# Reading an antibody interface on a recombinase-like domain-containing protein

The target is a recombinase-like domain-containing protein, and the sequence used here may be a single domain of it. The site spans helices and neighbouring loops, mixing hydrophobic side chains with charged ones.

Target sequence: MPPTPYLEIHQSRTHEPTPYEIRLARTLEEIFTHVGHELPDVVAGLNDRQVRTPDGEPWTERSFRDEMHRLGA

The binder is an antibody Fv, made of a heavy variable domain (VH) and a light one (VL).

Starting design: VH: QVQLVQSGAEVKKPGSSVKVSCKASGGFKRLAVMNWVRQAPGQGLEWMGGIITIKGTANYAQKFQGRVTITADKSTSTAYMELSSLRSEDTAVYYCARLQLYEYSSGWTLAVWGQGTTVTVSS VL: QSVLTQPPSASGTPGQRVTISCSGSSSNIGRSSVNWYQQLPGTAPKLLIYDNDERPSGVPDRFSGSKSGTSASLAISGLQSEDEADYYCAASDRSLNALVFGGGIKLTVL

All structures and binding outcomes here come from computation, and none is measured. Numbering runs sequentially along each chain and follows no antibody scheme. Binder residues carry VH or VL, and all others belong to the target. Each step makes a replacement in the template, the best design so far, and is judged against it.

## Step 1: VH G27L

Q: Could VH G27L cost the binder some of its grip on the target?

A: No, the predicted grip stays about as before. In this part of CDR-H1, neither glycine nor leucine makes steady contact with the target, so the added side chain probably has little to contribute. The starting design remains the template.

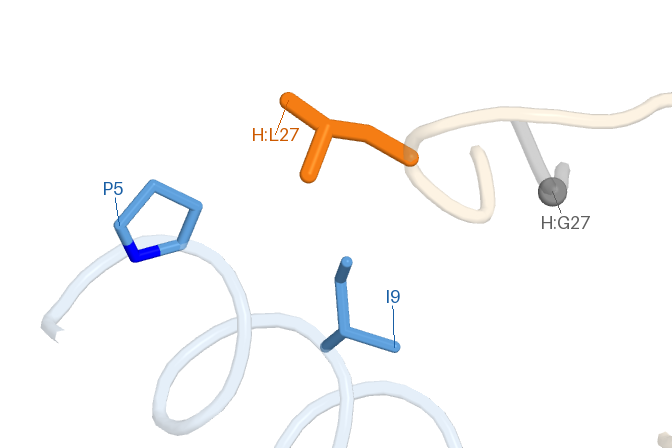
VH G27L, with the old binder laid onto the new pose, showing the old residue in gray, the new one in orange and target P5 and I9 in blue. Dashes in these pictures mark polar contacts in a single prediction; the description keeps to bonds found in a majority of the models.

## Step 2: VH V33I

Q: Weaker or stronger: the binder with VH V33I?

A: Much stronger, by prediction. Valine at this CDR-H1 position has no steady target contact, whereas isoleucine packs against F32 on a target helix. The extra carbon plausibly fills a gap beside the aromatic ring.

Elsewhere, VH I54 reaches A25 and VL R31 forms a salt bridge with D41, while hydrogen bonds from VH S105 to R65 and from VL S33 to E38 drop out. This variant becomes the template.

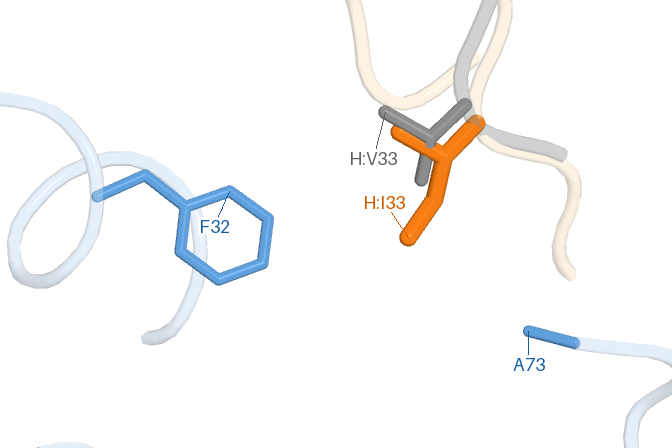
VH V33I with target F32 and A73.

## Step 3: VL R94H

Q: Is the VL R94H variant likely to gain or lose affinity?

A: It is predicted to lose affinity. The CDR-L3 arginine hydrogen-bonds to the backbone of V35, lies against D41 and forms a salt bridge with it. Histidine keeps the backbone bond and packs against V35, but gives up D41. Shorter and mostly neutral, it is probably a poor partner for that acid. The template keeps arginine.

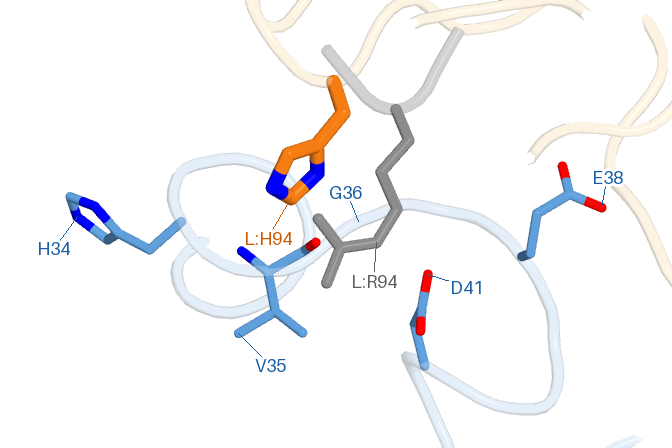
VL R94H with target H34, V35, G36, E38 and D41.

## Step 4: VH T57K

Q: Does VH T57K weaken binding?

A: No, modelled binding looks largely unaffected. Threonine in CDR-H2 hydrogen-bonds to E29 through both backbone and side chain, and lysine keeps only the backbone bond. No salt bridge appears, so a positive charge near an acid does not guarantee a pairing. The template is unchanged.

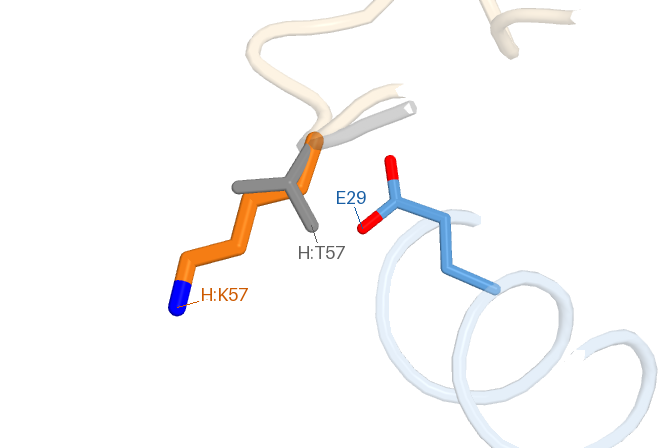
VH T57K with target E29.

## Step 5: VL S32Y

Q: Could VL S32Y loosen the binder's hold?

A: Yes, the predicted hold loosens greatly. The CDR-L1 serine rests against E38. Tyrosine does so too and adds a hydrogen bond to D41, while on the other chain VH R30 loses its contacts with H15.

The local contacts do not explain the loss. One possibility is that a large ring fits poorly beside these acids and shields them from water. Serine stays.

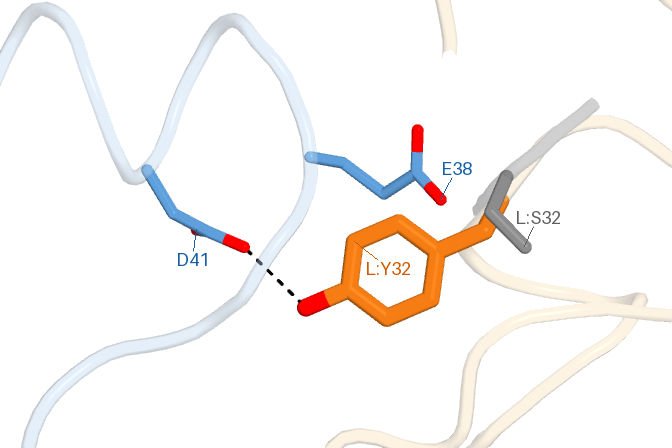
VL S32Y with target E38 and D41.

## Step 6: VH S106F

Q: Is the binder weaker or stronger with VH S106F?

A: Much weaker, in the model. Serine in CDR-H3 only grazes L39 and R65. Phenylalanine packs against L39 and F64, but VH L101 loses its packing with L39 and R65, and VH Y104 parts from H69. The ring seems to compete for a surface that VH L101 already covers. The template keeps serine.

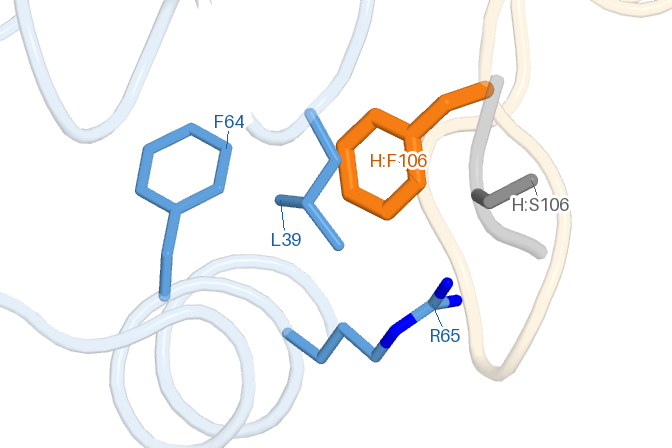
VH S106F with target L39, F64 and R65, the old binder laid onto the new pose.

## Step 7: VH Y104T

Q: Should we expect VH Y104T to raise or lower affinity?

A: Affinity is expected to fall. This CDR-H3 tyrosine lies against R65 and H69, whereas threonine offers only a backbone hydrogen bond to R65. Its neighbours VH S105 and VH S106 gain backbone bonds to the target, but these apparently cannot replace the broad surface of the ring. Tyrosine stays.

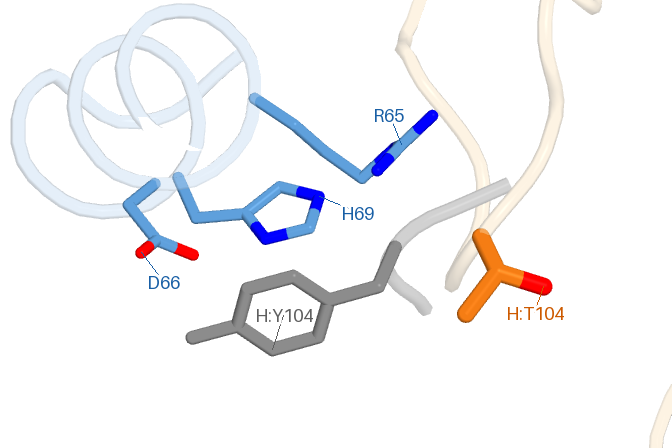
VH Y104T with target R65, D66 and H69.

## Step 8: VH S106G

Q: Does VH S106G weaken binding?

A: No, computed binding is about the same. Glycine, like serine, only brushes L39 and R65. Taken with step 6, this suggests that small size matters here more than the hydroxyl group does. The replacement is not carried forward.

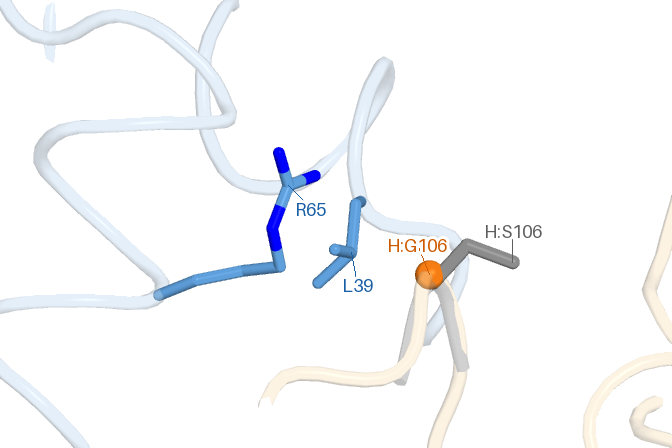
VH S106G with target L39 and R65.

## Step 9: VH L31V

Q: Could VH L31V cost the binder some grip?

A: Yes, the modelled grip loosens. Both residues at this CDR-H1 position pack against L71 and share a backbone hydrogen bond with it, so the direct contacts leave the result unexplained.

The shorter, beta-branched valine may fill the space less well or shift the loop. In keeping with a shift, neighbouring VH R30 loses its bond to the H15 backbone, and VH K74 leaves P17. Leucine stays.

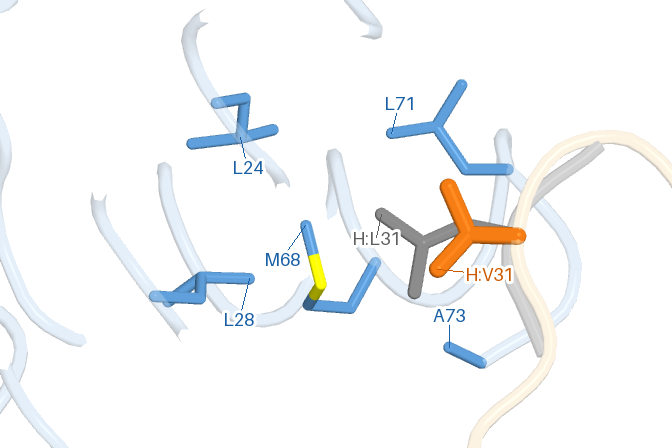
VH L31V with target L24, L28, M68, L71 and A73.

## Step 10: VH K55V

Q: Weaker or stronger: the binder with VH K55V?

A: Stronger, as predicted by the model. The CDR-H2 lysine makes only glancing contact with R26, which is also positive. Valine settles against A25, R26 and E29 along the helix. Nearby, VH N59 gains hydrogen bonds to E29 and packing with T33, although VH R30 loses contacts with H15.

Closer packing and the removal of a like charge may both help, and this step cannot separate them. The template now carries VH V33I/K55V.

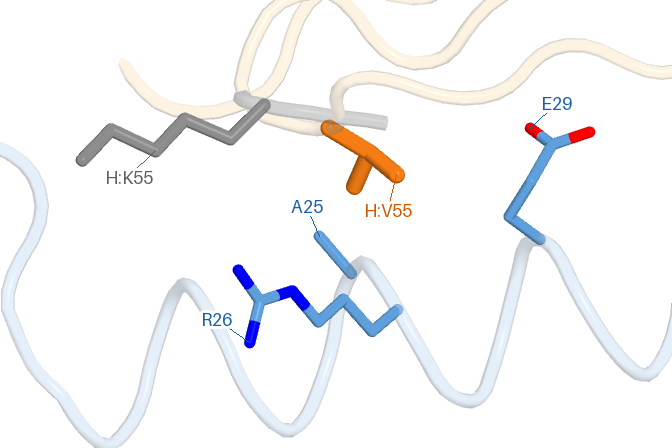
VH K55V with target A25, R26 and E29.

## Step 11: VH S105G

Q: Is the VH S105G variant likely to gain or lose affinity?

A: The prediction is a loss. Both residues bond to R65 through the CDR-H3 backbone, so that contact offers no explanation. In CDR-H2, however, VH I52 loses A25, VH V55 loses E29, and VH N59 loses its backbone bond to E29. Glycine may make CDR-H3 more flexible and alter how the binder sits. The template keeps serine.

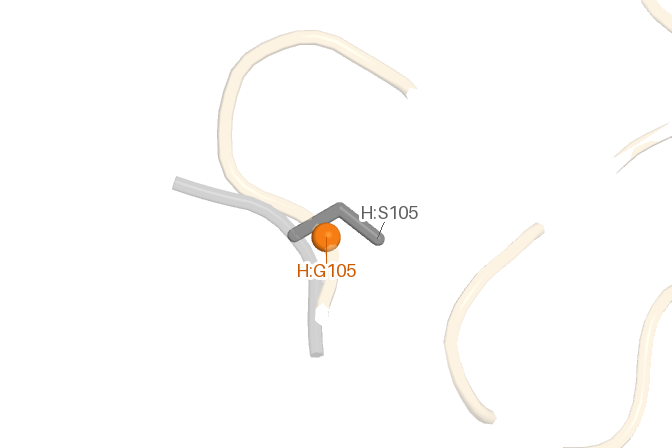
VH S105G, with no target residue near enough to be drawn.

## Step 12: VH R30I

Q: Does VH R30I weaken binding?

A: No, predicted binding is little changed. The CDR-H1 arginine forms a salt bridge with E21, bonds to the E16 backbone, and meets L71 through packing and a backbone bond. Isoleucine simply packs against E21, while VH L31 gains contact with A25.

The new packing may offset the losses, or the polar contacts may be worth little in competition with water. The template is unchanged.

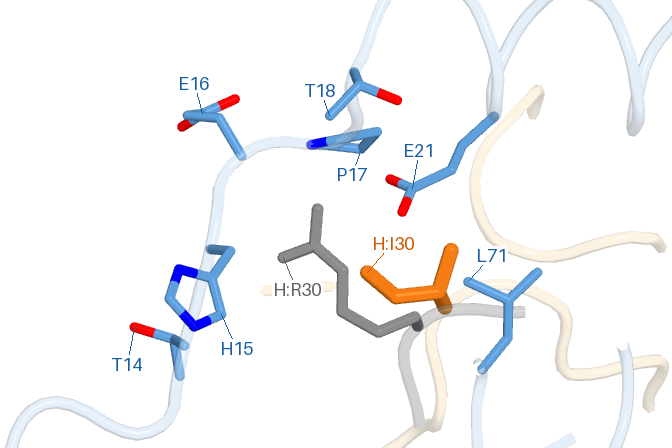
VH R30I with target T14, H15, E16, P17, T18, E21 and L71.

## Step 13: VL R94V

Q: Could VL R94V cost the binder some of its hold?

A: Yes, the computed hold loosens. Valine scarcely reaches V35 and D41, losing both the arginine's hydrogen bond and its salt bridge. Across the interface, VH V55 and VH N59 also lose contacts with E29. As with histidine, a lack of reach and charge is the likely cause. Arginine stays.

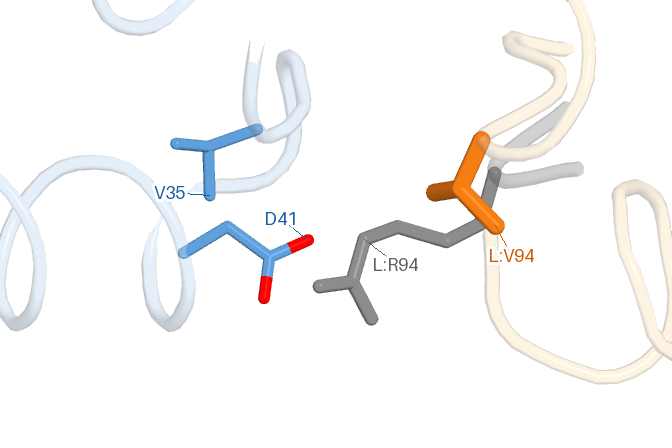
VL R94V with target V35 and D41.

## Step 14: VH A58N

Q: Is the binder weaker or stronger with VH A58N?

A: Weaker, by prediction. The CDR-H2 alanine lightly touches E29 and T33, and asparagine only skims E29 without forming a hydrogen bond.

Around it, VH I52 loses F32, VH V55 trades E29 for I22, VH T57 packs against E29, and VH N59 loses a hydrogen bond to E29. The larger polar residue probably acts indirectly by rearranging the loop. The template keeps alanine.

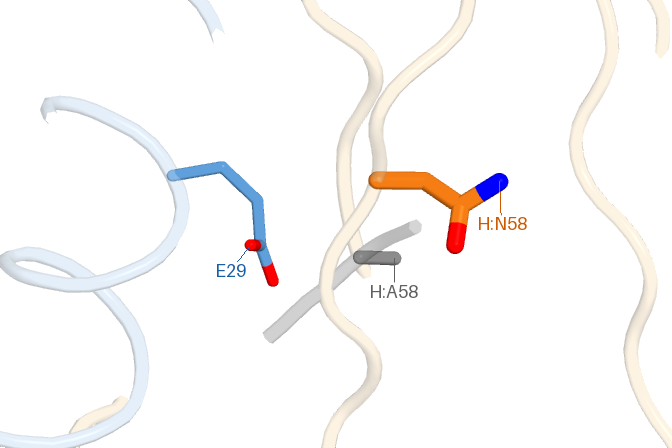
VH A58N with target E29.

## Step 15: VL R94F

Q: Should we expect VL R94F to raise or lower affinity?

A: Affinity is expected to fall sharply. Phenylalanine packs against G36, E38 and D41, but makes neither the salt bridge to D41 nor the hydrogen bond to V35. VH V55 and VH N59 again lose contacts with E29.

Histidine, valine and phenylalanine all forfeit the salt bridge, which suggests a shared cause. Pressing a nonpolar ring against acidic side chains may add a further penalty. The template keeps arginine.

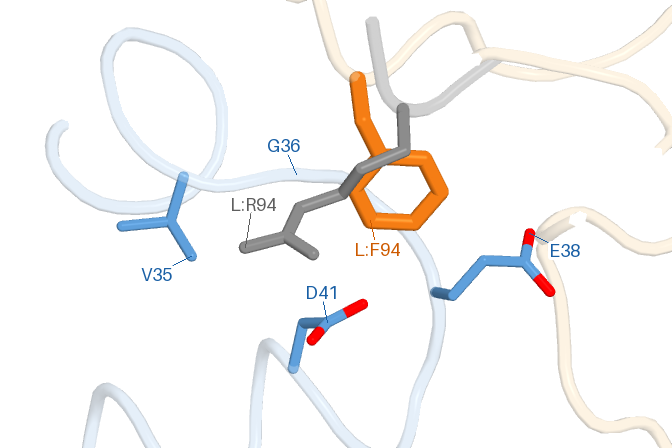
VL R94F with target V35, G36, E38 and D41.

## The best design

The top-ranked variant carries VH V33I/K55V. It is predicted to bind far better than the starting design, and its interface is modelled with confidence.

Final design: VH: QVQLVQSGAEVKKPGSSVKVSCKASGGFKRLAIMNWVRQAPGQGLEWMGGIITIVGTANYAQKFQGRVTITADKSTSTAYMELSSLRSEDTAVYYCARLQLYEYSSGWTLAVWGQGTTVTVSS VL: QSVLTQPPSASGTPGQRVTISCSGSSSNIGRSSVNWYQQLPGTAPKLLIYDNDERPSGVPDRFSGSKSGTSASLAISGLQSEDEADYYCAASDRSLNALVFGGGIKLTVL

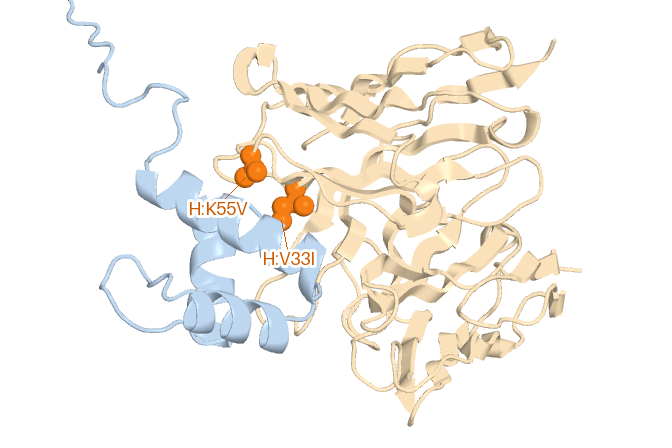
The whole final complex, with the target in pale blue, the binder in pale orange and the VH V33I/K55V side chains as orange spheres.

## What this target wants from a binder

The predictions favor closely fitted hydrophobic side chains against the target helices: isoleucine at VH 33 beside F32, and valine over lysine at VH 55 beside A25, R26 and E29. They also prefer leucine to valine at VH 31, and tyrosine to threonine at VH 104. VH I52 and VH I54 line the same helix as VH V55, while VH L101 and VH W108 together cover F32, L39, F64 and M68. These positions look central, though VH 52, 54, 101 and 108 are not varied here.

At the acidic patch around E38 and D41, the predictions favor arginine at VL 94, with the length and charge to pair with D41. Not every polar contact is as valuable, since VH 30 gives up its salt bridge and VH 57 its side-chain hydrogen bond at little predicted cost.

Small residues are favored elsewhere: serine at VL 32 and VH 105, alanine at VH 58, and serine or glycine at VH 106. The predictions argue against glycine at VH 105 and asparagine at VH 58. They argue most strongly against the bulky aromatics tried at VL 32, VL 94 and VH 106, each of which makes new contacts yet greatly weakens modelled binding.